Fitting a nanobody to the helices of phosphomevalonate kinase

How do you grip a helical surface where greasy side chains sit right beside charged ones? A binder has to cover the hydrocarbon without stranding the polar groups, which give up their water when a partner arrives. That is the problem posed by our target, phosphomevalonate kinase from Microvirga, or possibly just one domain of it.

Here is the target sequence: MTTFKIKSFADLEACFDEITEERLQDTARLLSSKGATDEEIRAEIAIQRQQFDRVKAEATGTARRGGESLQ

And here is our starting nanobody: EVQLVESGGGLVQPGGSLRLSCAASGRTDSIFVMGWFRQAPGKGRELVASILTSDDDTYYPDSVEGRFTISRDNAKRMVYLQMNSLRAEDTAVYYCAAFALPPGGPMESYWGQGTQVTVSS

The predicted pose of the binder on its target:
């Protein structure tokens, strides 16, 4: 069982990474149970990962590296 | 959808204290992290405090560690930022943010409109 103990910026990043991977695994498991092919699963995972990366950047304050400050 | 409304900003002298509040409404049950961010004129937005909704574990960057405390009251759907020993460099618009992971949906972020904090003698 993973416990989220946040004592540094890297711990915060790891928290988001673990939550992201758990949801992506849940997505893959759900799609597989509905008969999706490996290709269909990979395509959906890629879409979700890109969105999760954007939210992680907002949550960790790193989004501004790619442009203006967040609204 | 989640709506966040900040309050409690104002003008304070160096060394003073302020307590910011963030009222959350809407579909808040999938929020896993809430945080406070700030943006000073001419700078980017930076994280100043975060709290996990699962166990209230908190994080602070070095610039505010020991001076700022995030807390929440789940029953009232409120998040607070207690700011002590305020300095001129803490002057900024402070934003409340929530990060949610709805069942089956993508991760989402929600932001308030901001509340101004000005530290000046």
């Amino acid at each position: 069982m993973t416990t989220f103990k946040i004592k540094s910026f890297a711990d915060l990043e790891a928290c988001f990474d673990e939550i992201t991977e758990e949801r992506l695994q849940d997505t893959a498991r759900l799609l597989s149970s509905k008969g999706a092919t490996d290709e269909e699963i990979r395509a959906e995972i890629a879409i979700q990962r890109q969105q999760f990366d954007r939210v992680k950047a907002e949550a960790t304050g790193t989004a501004r590296r790619g442009g203006e400050s967040l609204q | 959808e989640v709506q966040l409304v900040e309050s409690g900003g104002g003008l304070v002298q160096p060394g003073g204290s302020l307590r910011l509040s963030c009222a959350a409404s809407g579909r808040t049950d999938s929020i896993f992290v809430m945080g406070w961010f700030r943006q000073a004129p001419g700078k980017g937005r930076e994280l100043v405090a975060s709290i996990l909704t699962s166990d209230d574990d908190t994080y602070y960057p070095d610039s505010v560690e020991g001076r700022f405390t995030i807390s929440r009251d789940n029953a009232k759907r409120m998040v607070y930022l207690q700011m002590n020993s305020l300095r001129a460099e803490d002057t900024a618009v402070y934003y409340c943010a929530a990060f949610a992971l709805p069942p089956g949906g993508p991760m989402e972020s929600y932001w308030g409109q901001g509340t101004q904090v000005t530290v000046s003698s």

Numbering runs sequentially along each chain, with no antibody scheme. Every structure here is a model, and every verdict on binding is a prediction drawn from a modelled interface.

At the outset, the binder's CDR3 makes most of the contacts. Its F99, L101 and M107 cover a hydrophobic patch that includes target F16, F52 and V55, while its backbone hydrogen-bonds to target R23 and Q51, and its S109 to target E58. From CDR1, F32 and V33 also reach target F16, and Y59 in CDR2 lies against target I6, S8 and F9. This is our current lead, and each design is built on whichever lead stands at the time.

Design 1. Computed for V33->S/S54->K: tighter binding to the target. In CDR1, valine rests against target F16, whereas the smaller serine only grazes it, and binder F99 loses its own contact with that ring. Position 54, in CDR2, has no lasting partner as either serine or lysine. These contacts don't explain the gain, but both swaps go forward in the new lead.

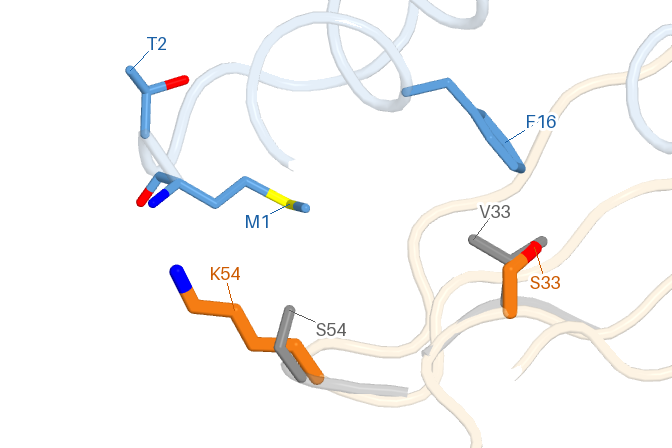
V33->S/S54->K near target M1, T2 and F16, with old side chains in gray, new ones in orange and target residues in blue. The close-ups each come from a single predicted structure, whose polar contacts are dashed; the text follows the consensus of the predictions, so the two can differ.

Design 2. The predicted effect of D55->N/G104->R on binding is positive. In CDR2, the aspartate has no steady partner, but asparagine, which can donate a hydrogen bond, makes one to the backbone of target F4. In CDR3, glycine merely brushes target R23, while arginine reaches target L30, presumably using its long hydrocarbon stem. Binder F99, L101 and P106 also pick up target F16, I19 and Q48, respectively. Either swap could be responsible, and we keep both.

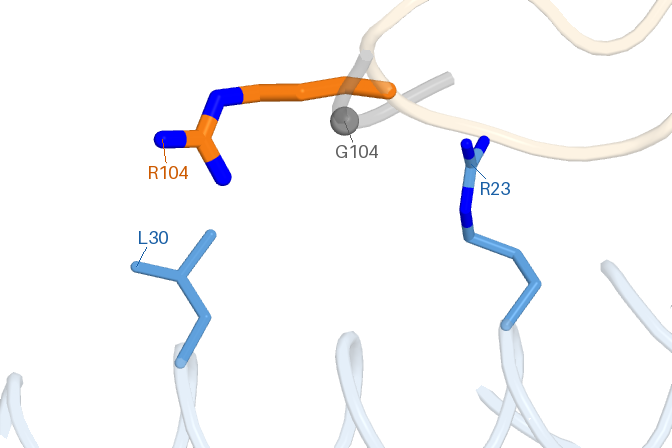
G104->R shown with target R23 and L30.

Design 3. With K54->H/G105->W introduced, the binder's predicted affinity falls sharply. In the current lead, K54 now hydrogen-bonds to the backbone of target M1, and histidine loses that link. Tryptophan at 105 keeps the backbone bond to target R23 and adds contact with target Q51 and F52, but the binder adopts a different pose. Perhaps the original arrangement has no room for so large a ring. The lead stands.

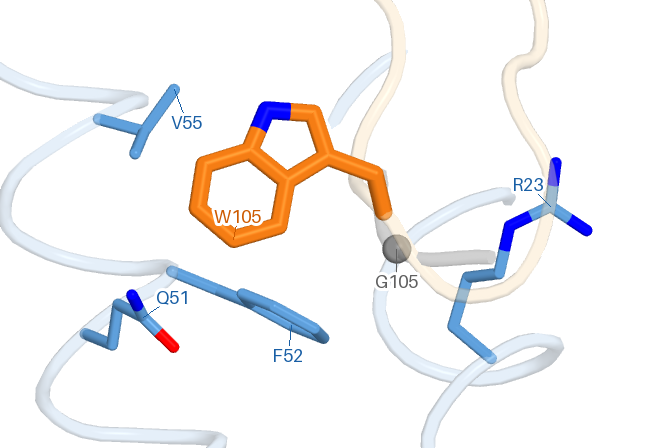
G105->W with target R23, Q51, F52 and V55, the old binder overlaid on the variant's pose.

Design 4. Computed for R104->G/M107->L: much weaker binding. Glycine gives up target L30. Methionine at 107 spans target F16, I19, F52 and V55 and makes a backbone hydrogen bond to target Q51, while leucine here retains just F52 and V55. Binder F99 and P106 shed contacts too. The loop seems to sit less snugly, though we can't say which swap loosens it, and neither is kept.

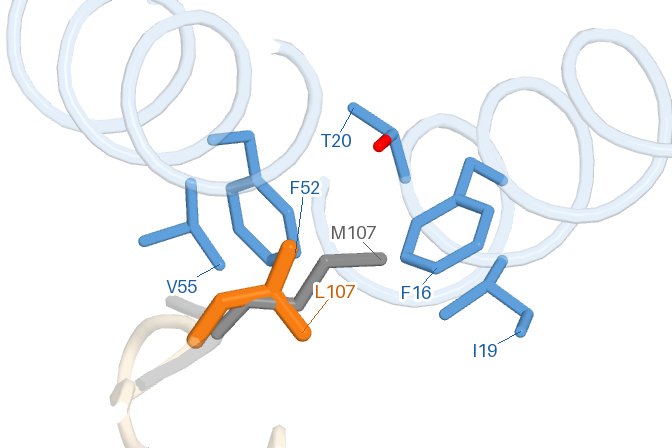
M107->L among target F16, I19, T20, F52 and V55.

Design 5. The predicted effect of S50->R/N55->L is strongly negative. Binder S50, in CDR2, sits at the fringe of target L12, so arginine may force bulk and charge into a tight, greasy spot. Leucine at 55 has no amide to offer the backbone of target F4. The variant can't be placed reliably on the target, so both explanations are inferences from the current lead, which we retain.

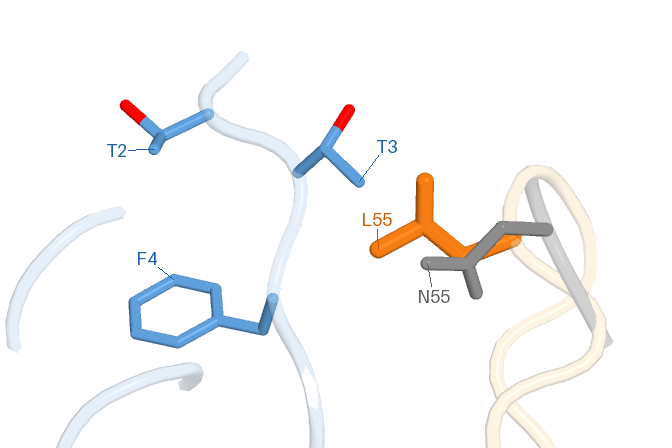
N55->L beside target T2, T3 and F4, the variant overlaid on the earlier design's pose.

Design 6. With S33->G/F99->A introduced, modelled affinity drops steeply. Serine 33 only skims target F16, but the F99 ring in CDR3 lies across target F16, V55, E58 and A59. Alanine's methyl group can't cover that area, and glycine may make CDR1 floppier. No dependable complex emerges. I suspect the missing ring, although the swaps come as a pair, and we drop them both.

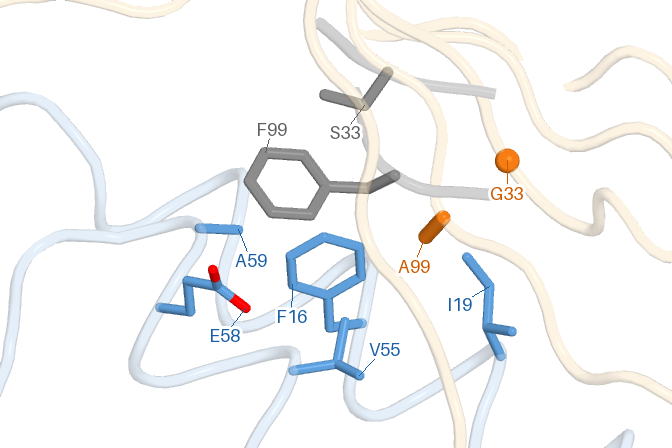
F99->A/S33->G with target F16, I19, V55, E58 and A59.

Design 7. For P102->R/R104->G, the computed result is far weaker binding. Proline 102 hydrogen-bonds to target R23 through its backbone, while arginine there finds no stable partner. Glycine at 104 lets go of target L30. The pose shifts, and the bond from binder N55 to target F4 disappears. Removing a proline and adding a glycine plausibly makes the tip of CDR3 too flexible. The lead is unchanged.

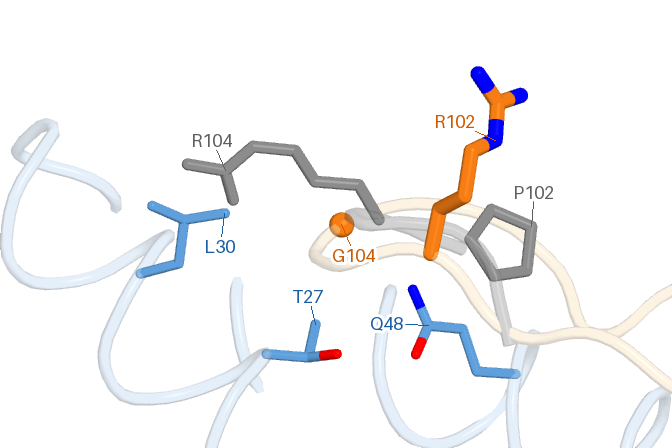
R104->G/P102->R with target T27, L30 and Q48, the old binder overlaid on the variant's pose.

Design 8. The effect of S50->D/G105->D is predicted to be negative. Where serine just grazes target L12, aspartate 50 forms a hydrogen bond to target Q51 and a salt bridge with target R54. Aspartate 105 preserves the backbone bond to target R23. That sounds attractive, but these contacts belong to a different pose, so they aren't simply added to what we have. We stay with the current lead.

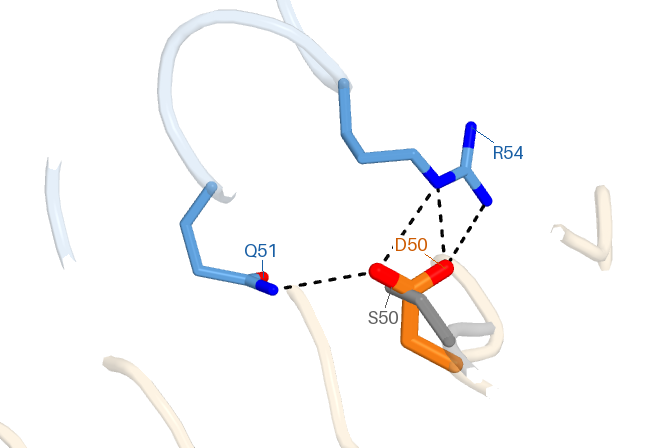
S50->D with target Q51 and R54, the old binder overlaid on the variant's pose.

Design 9. With L101->W/E108->Y in place, expected affinity falls a long way. In CDR3, leucine 101 nestles among target I19, R23 and F52, while glutamate 108 hardly meets target V55. With both aromatic rings present, the binder has no convincing placement. Tryptophan may be too big for the leucine's niche, though the tyrosine could also contribute. Neither goes forward.

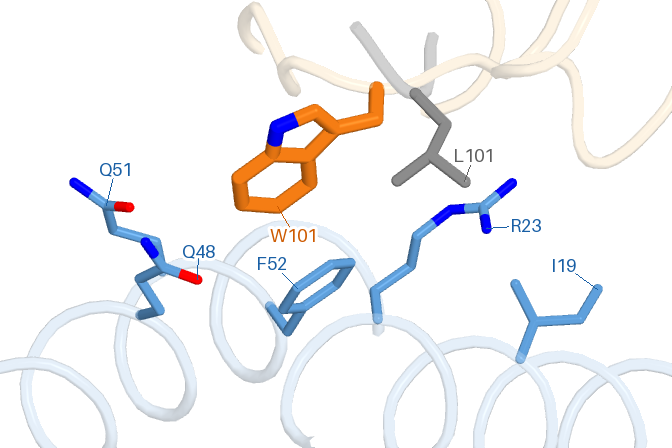
L101->W among target I19, R23, Q48, Q51 and F52.

Design 10. Computed for K54->I/R104->G: much weaker binding. Isoleucine can't reproduce lysine's hydrogen bond to the backbone of target M1, and glycine again abandons target L30. Binder N55 also loses target F4, and framework F37 loses target E58. Notice that R104->G has now accompanied a large predicted loss with three different partners. That suggests the arginine matters, although its removal is never tested alone. The lead holds.

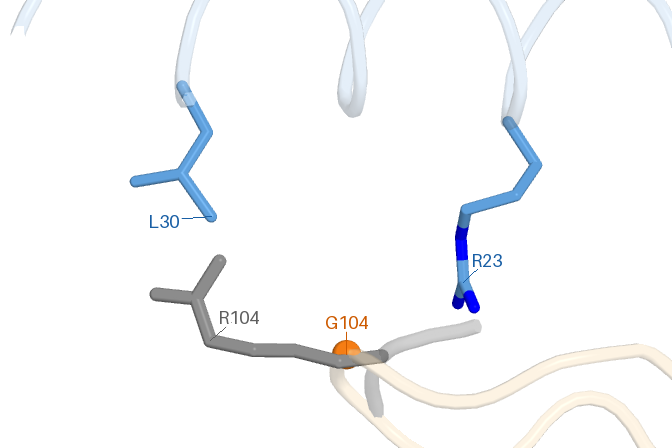
R104->G shown with target R23 and L30.

Design 11. The predicted effect of F32->K/M107->L is positive. In CDR1, phenylalanine touches target F16 and I19, and lysine keeps I19, probably through its methylene groups. This time leucine 107 matches methionine, contacting target F16, I19, F52 and V55 and keeping the backbone bond to Q51. Binder S33 gains target F16 as F99 leaves it, and framework R45 gains target L70. So leucine can suit this pocket, and the loss in design 4 probably depends on its context, including the missing arginine. Both swaps enter the new lead.

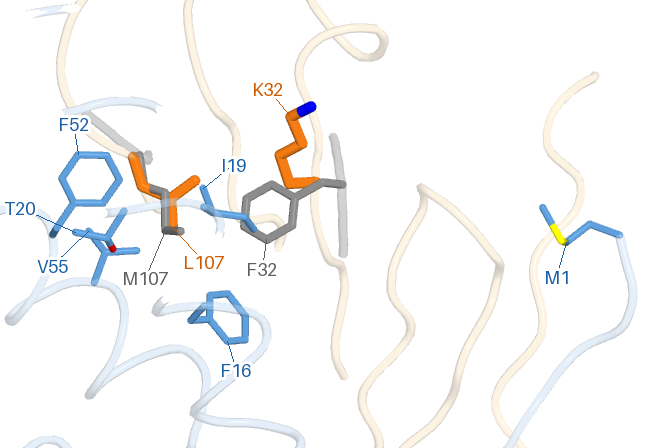
M107->L/F32->K with target M1, F16, I19, T20, F52 and V55.

Design 12. With G105->N/L107->R introduced, predicted affinity plunges. In the current lead, G105 holds target R23 through its backbone, and L107 fills the hydrophobic patch. Arginine would put a charge among target F16, I19, F52 and V55, where little could compensate for its lost water, and asparagine may disturb the loop's turn. No trustworthy structure is available to check either idea, and the lead stays.

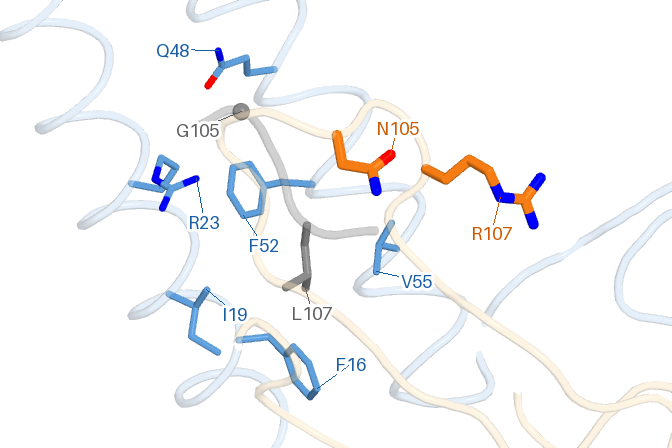
L107->R/G105->N with target F16, I19, R23, Q48, F52 and V55, the variant overlaid on the earlier design's pose.

Design 13. For L107->W/E108->Y, we compute far weaker binding. Tryptophan reaches the same hydrophobic residues as leucine, but the backbone bond to target Q51 is gone. Tyrosine loses even glutamate's glancing contact with target V55. Binder K32, R45 and F99 part from target I19, L70 and V55, respectively, as if the added bulk were propping the interface open. We keep the current lead.

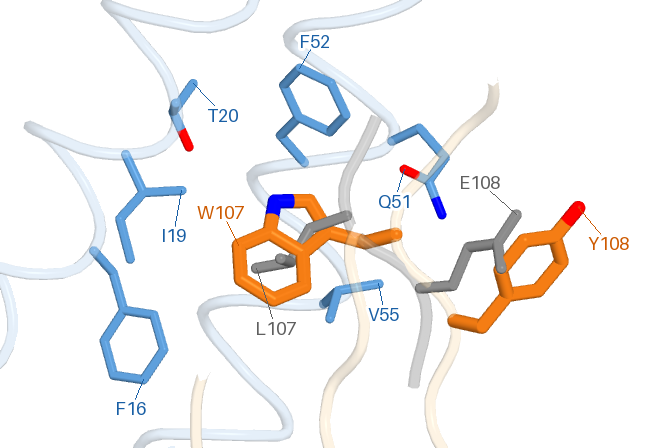
L107->W/E108->Y with target F16, I19, T20, Q51, F52 and V55.

Design 14. The modelled effect of D57->G/F99->D is strongly negative. Glycine removes the CDR2 side chain that leans on target I6. At 99, a carboxylate replaces the ring covering target V55, E58 and A59, which would set a negative charge beside both hydrocarbon and a glutamate. That is a likely clash, but the binder's placement is too uncertain to confirm it. Both swaps are set aside.

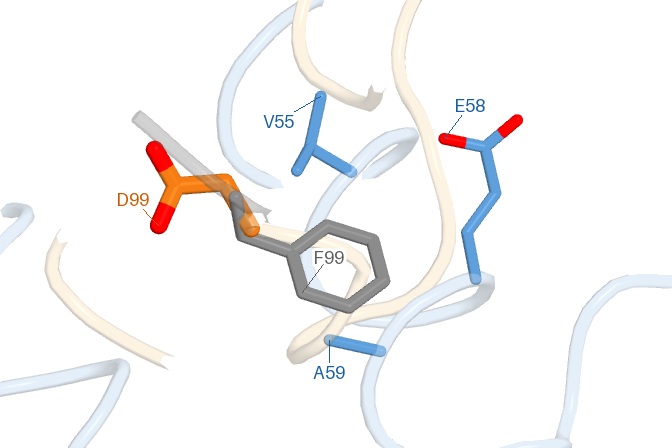
F99->D with target V55, E58 and A59, the variant overlaid on the earlier design's pose.

Design 15. With D57->Q/P106->S introduced, computed affinity falls. Position 57 trades target I6 for target K7. In CDR3, proline 106 sits against target Q48, Q51 and F52, and serine keeps Q51 and F52 but misses Q48. Binder L101 also slips off target I19. Proline's ring may provide both surface and stiffness that serine lacks. The lead remains.

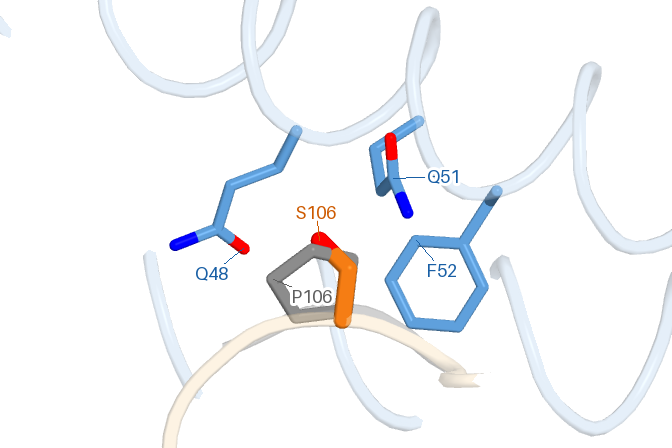
P106->S beside target Q48, Q51 and F52.

Design 16. Computed for F99->M/S109->M: much weaker binding. Methionine 99 contacts target C15 instead of V55, E58 and A59. At CDR3 position 109, serine's hydrogen bond to target E58 gives way to contacts with target L12, F16 and A59. The pose shifts, and framework F37 and R45 lose target E58 and L70. The new greasy contacts apparently don't repay what they displace, so we keep the lead.

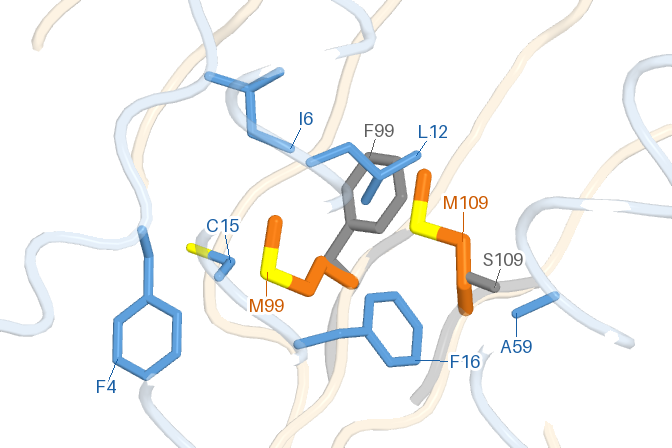
F99->M/S109->M with target F4, I6, L12, C15, F16 and A59, the old binder overlaid on the variant's pose.

Design 17. The predicted effect of P103->T/L107->F is strongly negative. At the tip of CDR3, threonine retains proline's backbone bond to target R23. Phenylalanine at 107 still meets target F16, F52 and V55, but loses I19 and the backbone bond to Q51. Binder R104 leaves target L30, and P106 leaves target Q48 and Q51. As with tryptophan, a ring at 107 may unseat the loop, though losing the proline could do that too. Neither swap is kept.

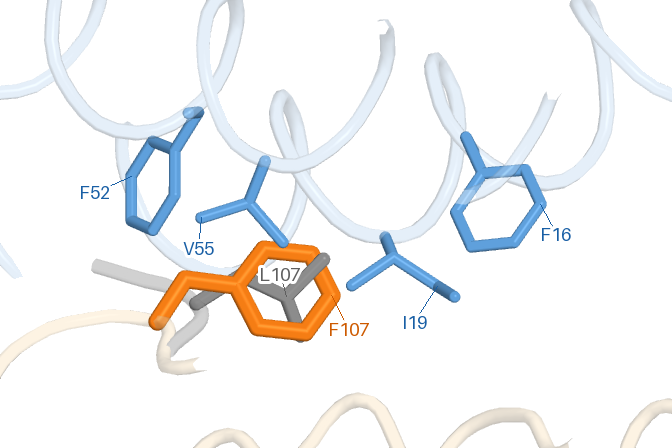
L107->F among target F16, I19, F52 and V55.

That leaves design 11 as the best overall, carrying F32->K/V33->S/S54->K/D55->N/G104->R/M107->L. It is predicted to bind far better than our starting nanobody, and its interface is modelled with confidence.

Here is its sequence: EVQLVESGGGLVQPGGSLRLSCAASGRTDSIKSMGWFRQAPGKGRELVASILTKNDDTYYPDSVEGRFTISRDNAKRMVYLQMNSLRAEDTAVYYCAAFALPPRGPLESYWGQGTQVTVSS

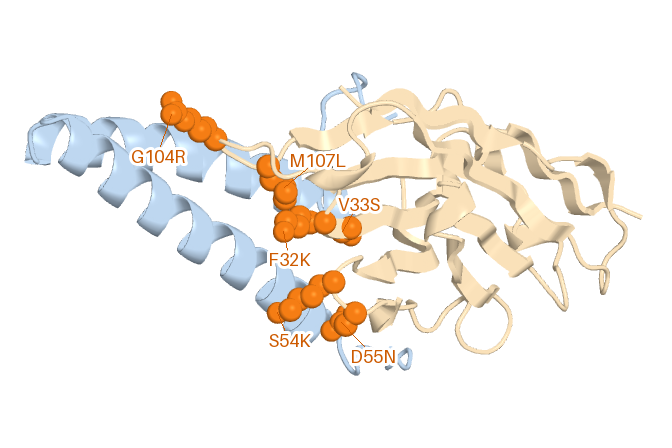
The whole final complex, with the target in pale blue, the binder in pale orange and the side chains that differ from the start as orange spheres.

So what does this target want? Remember that the swaps come in pairs, so we are reading patterns. The predictions favor a CDR3 that covers target F16, I19, F52 and V55 with moderately sized aliphatic side chains: leucine at binder 101, and leucine or methionine at 107. Next to them, they favor phenylalanine at 99 over target V55, E58 and A59, and a small hydrogen-bonding serine at 109 for target E58.

They also favor preserving the loop's shape, with prolines at 102, 103 and 106 and glycine at 105, so that its backbone can bond to target R23 and Q51, and arginine at 104 to reach target L30. Around the edge, binder L52, D57 and Y59 gather on target I6, while framework F37, L47 and R45 meet target A59, T60 and L70. Polar residues suit binder 32, 33, 54 and 55 in these models, although the bonds from 54 and 55 don't feature in the final interface.

The things to avoid, according to the predictions, are big rings at binder 101, 105 or 107, charges at 99 or 107, stripping the side chain from 99 or 104, and new contacts that come at the price of moving the whole binder.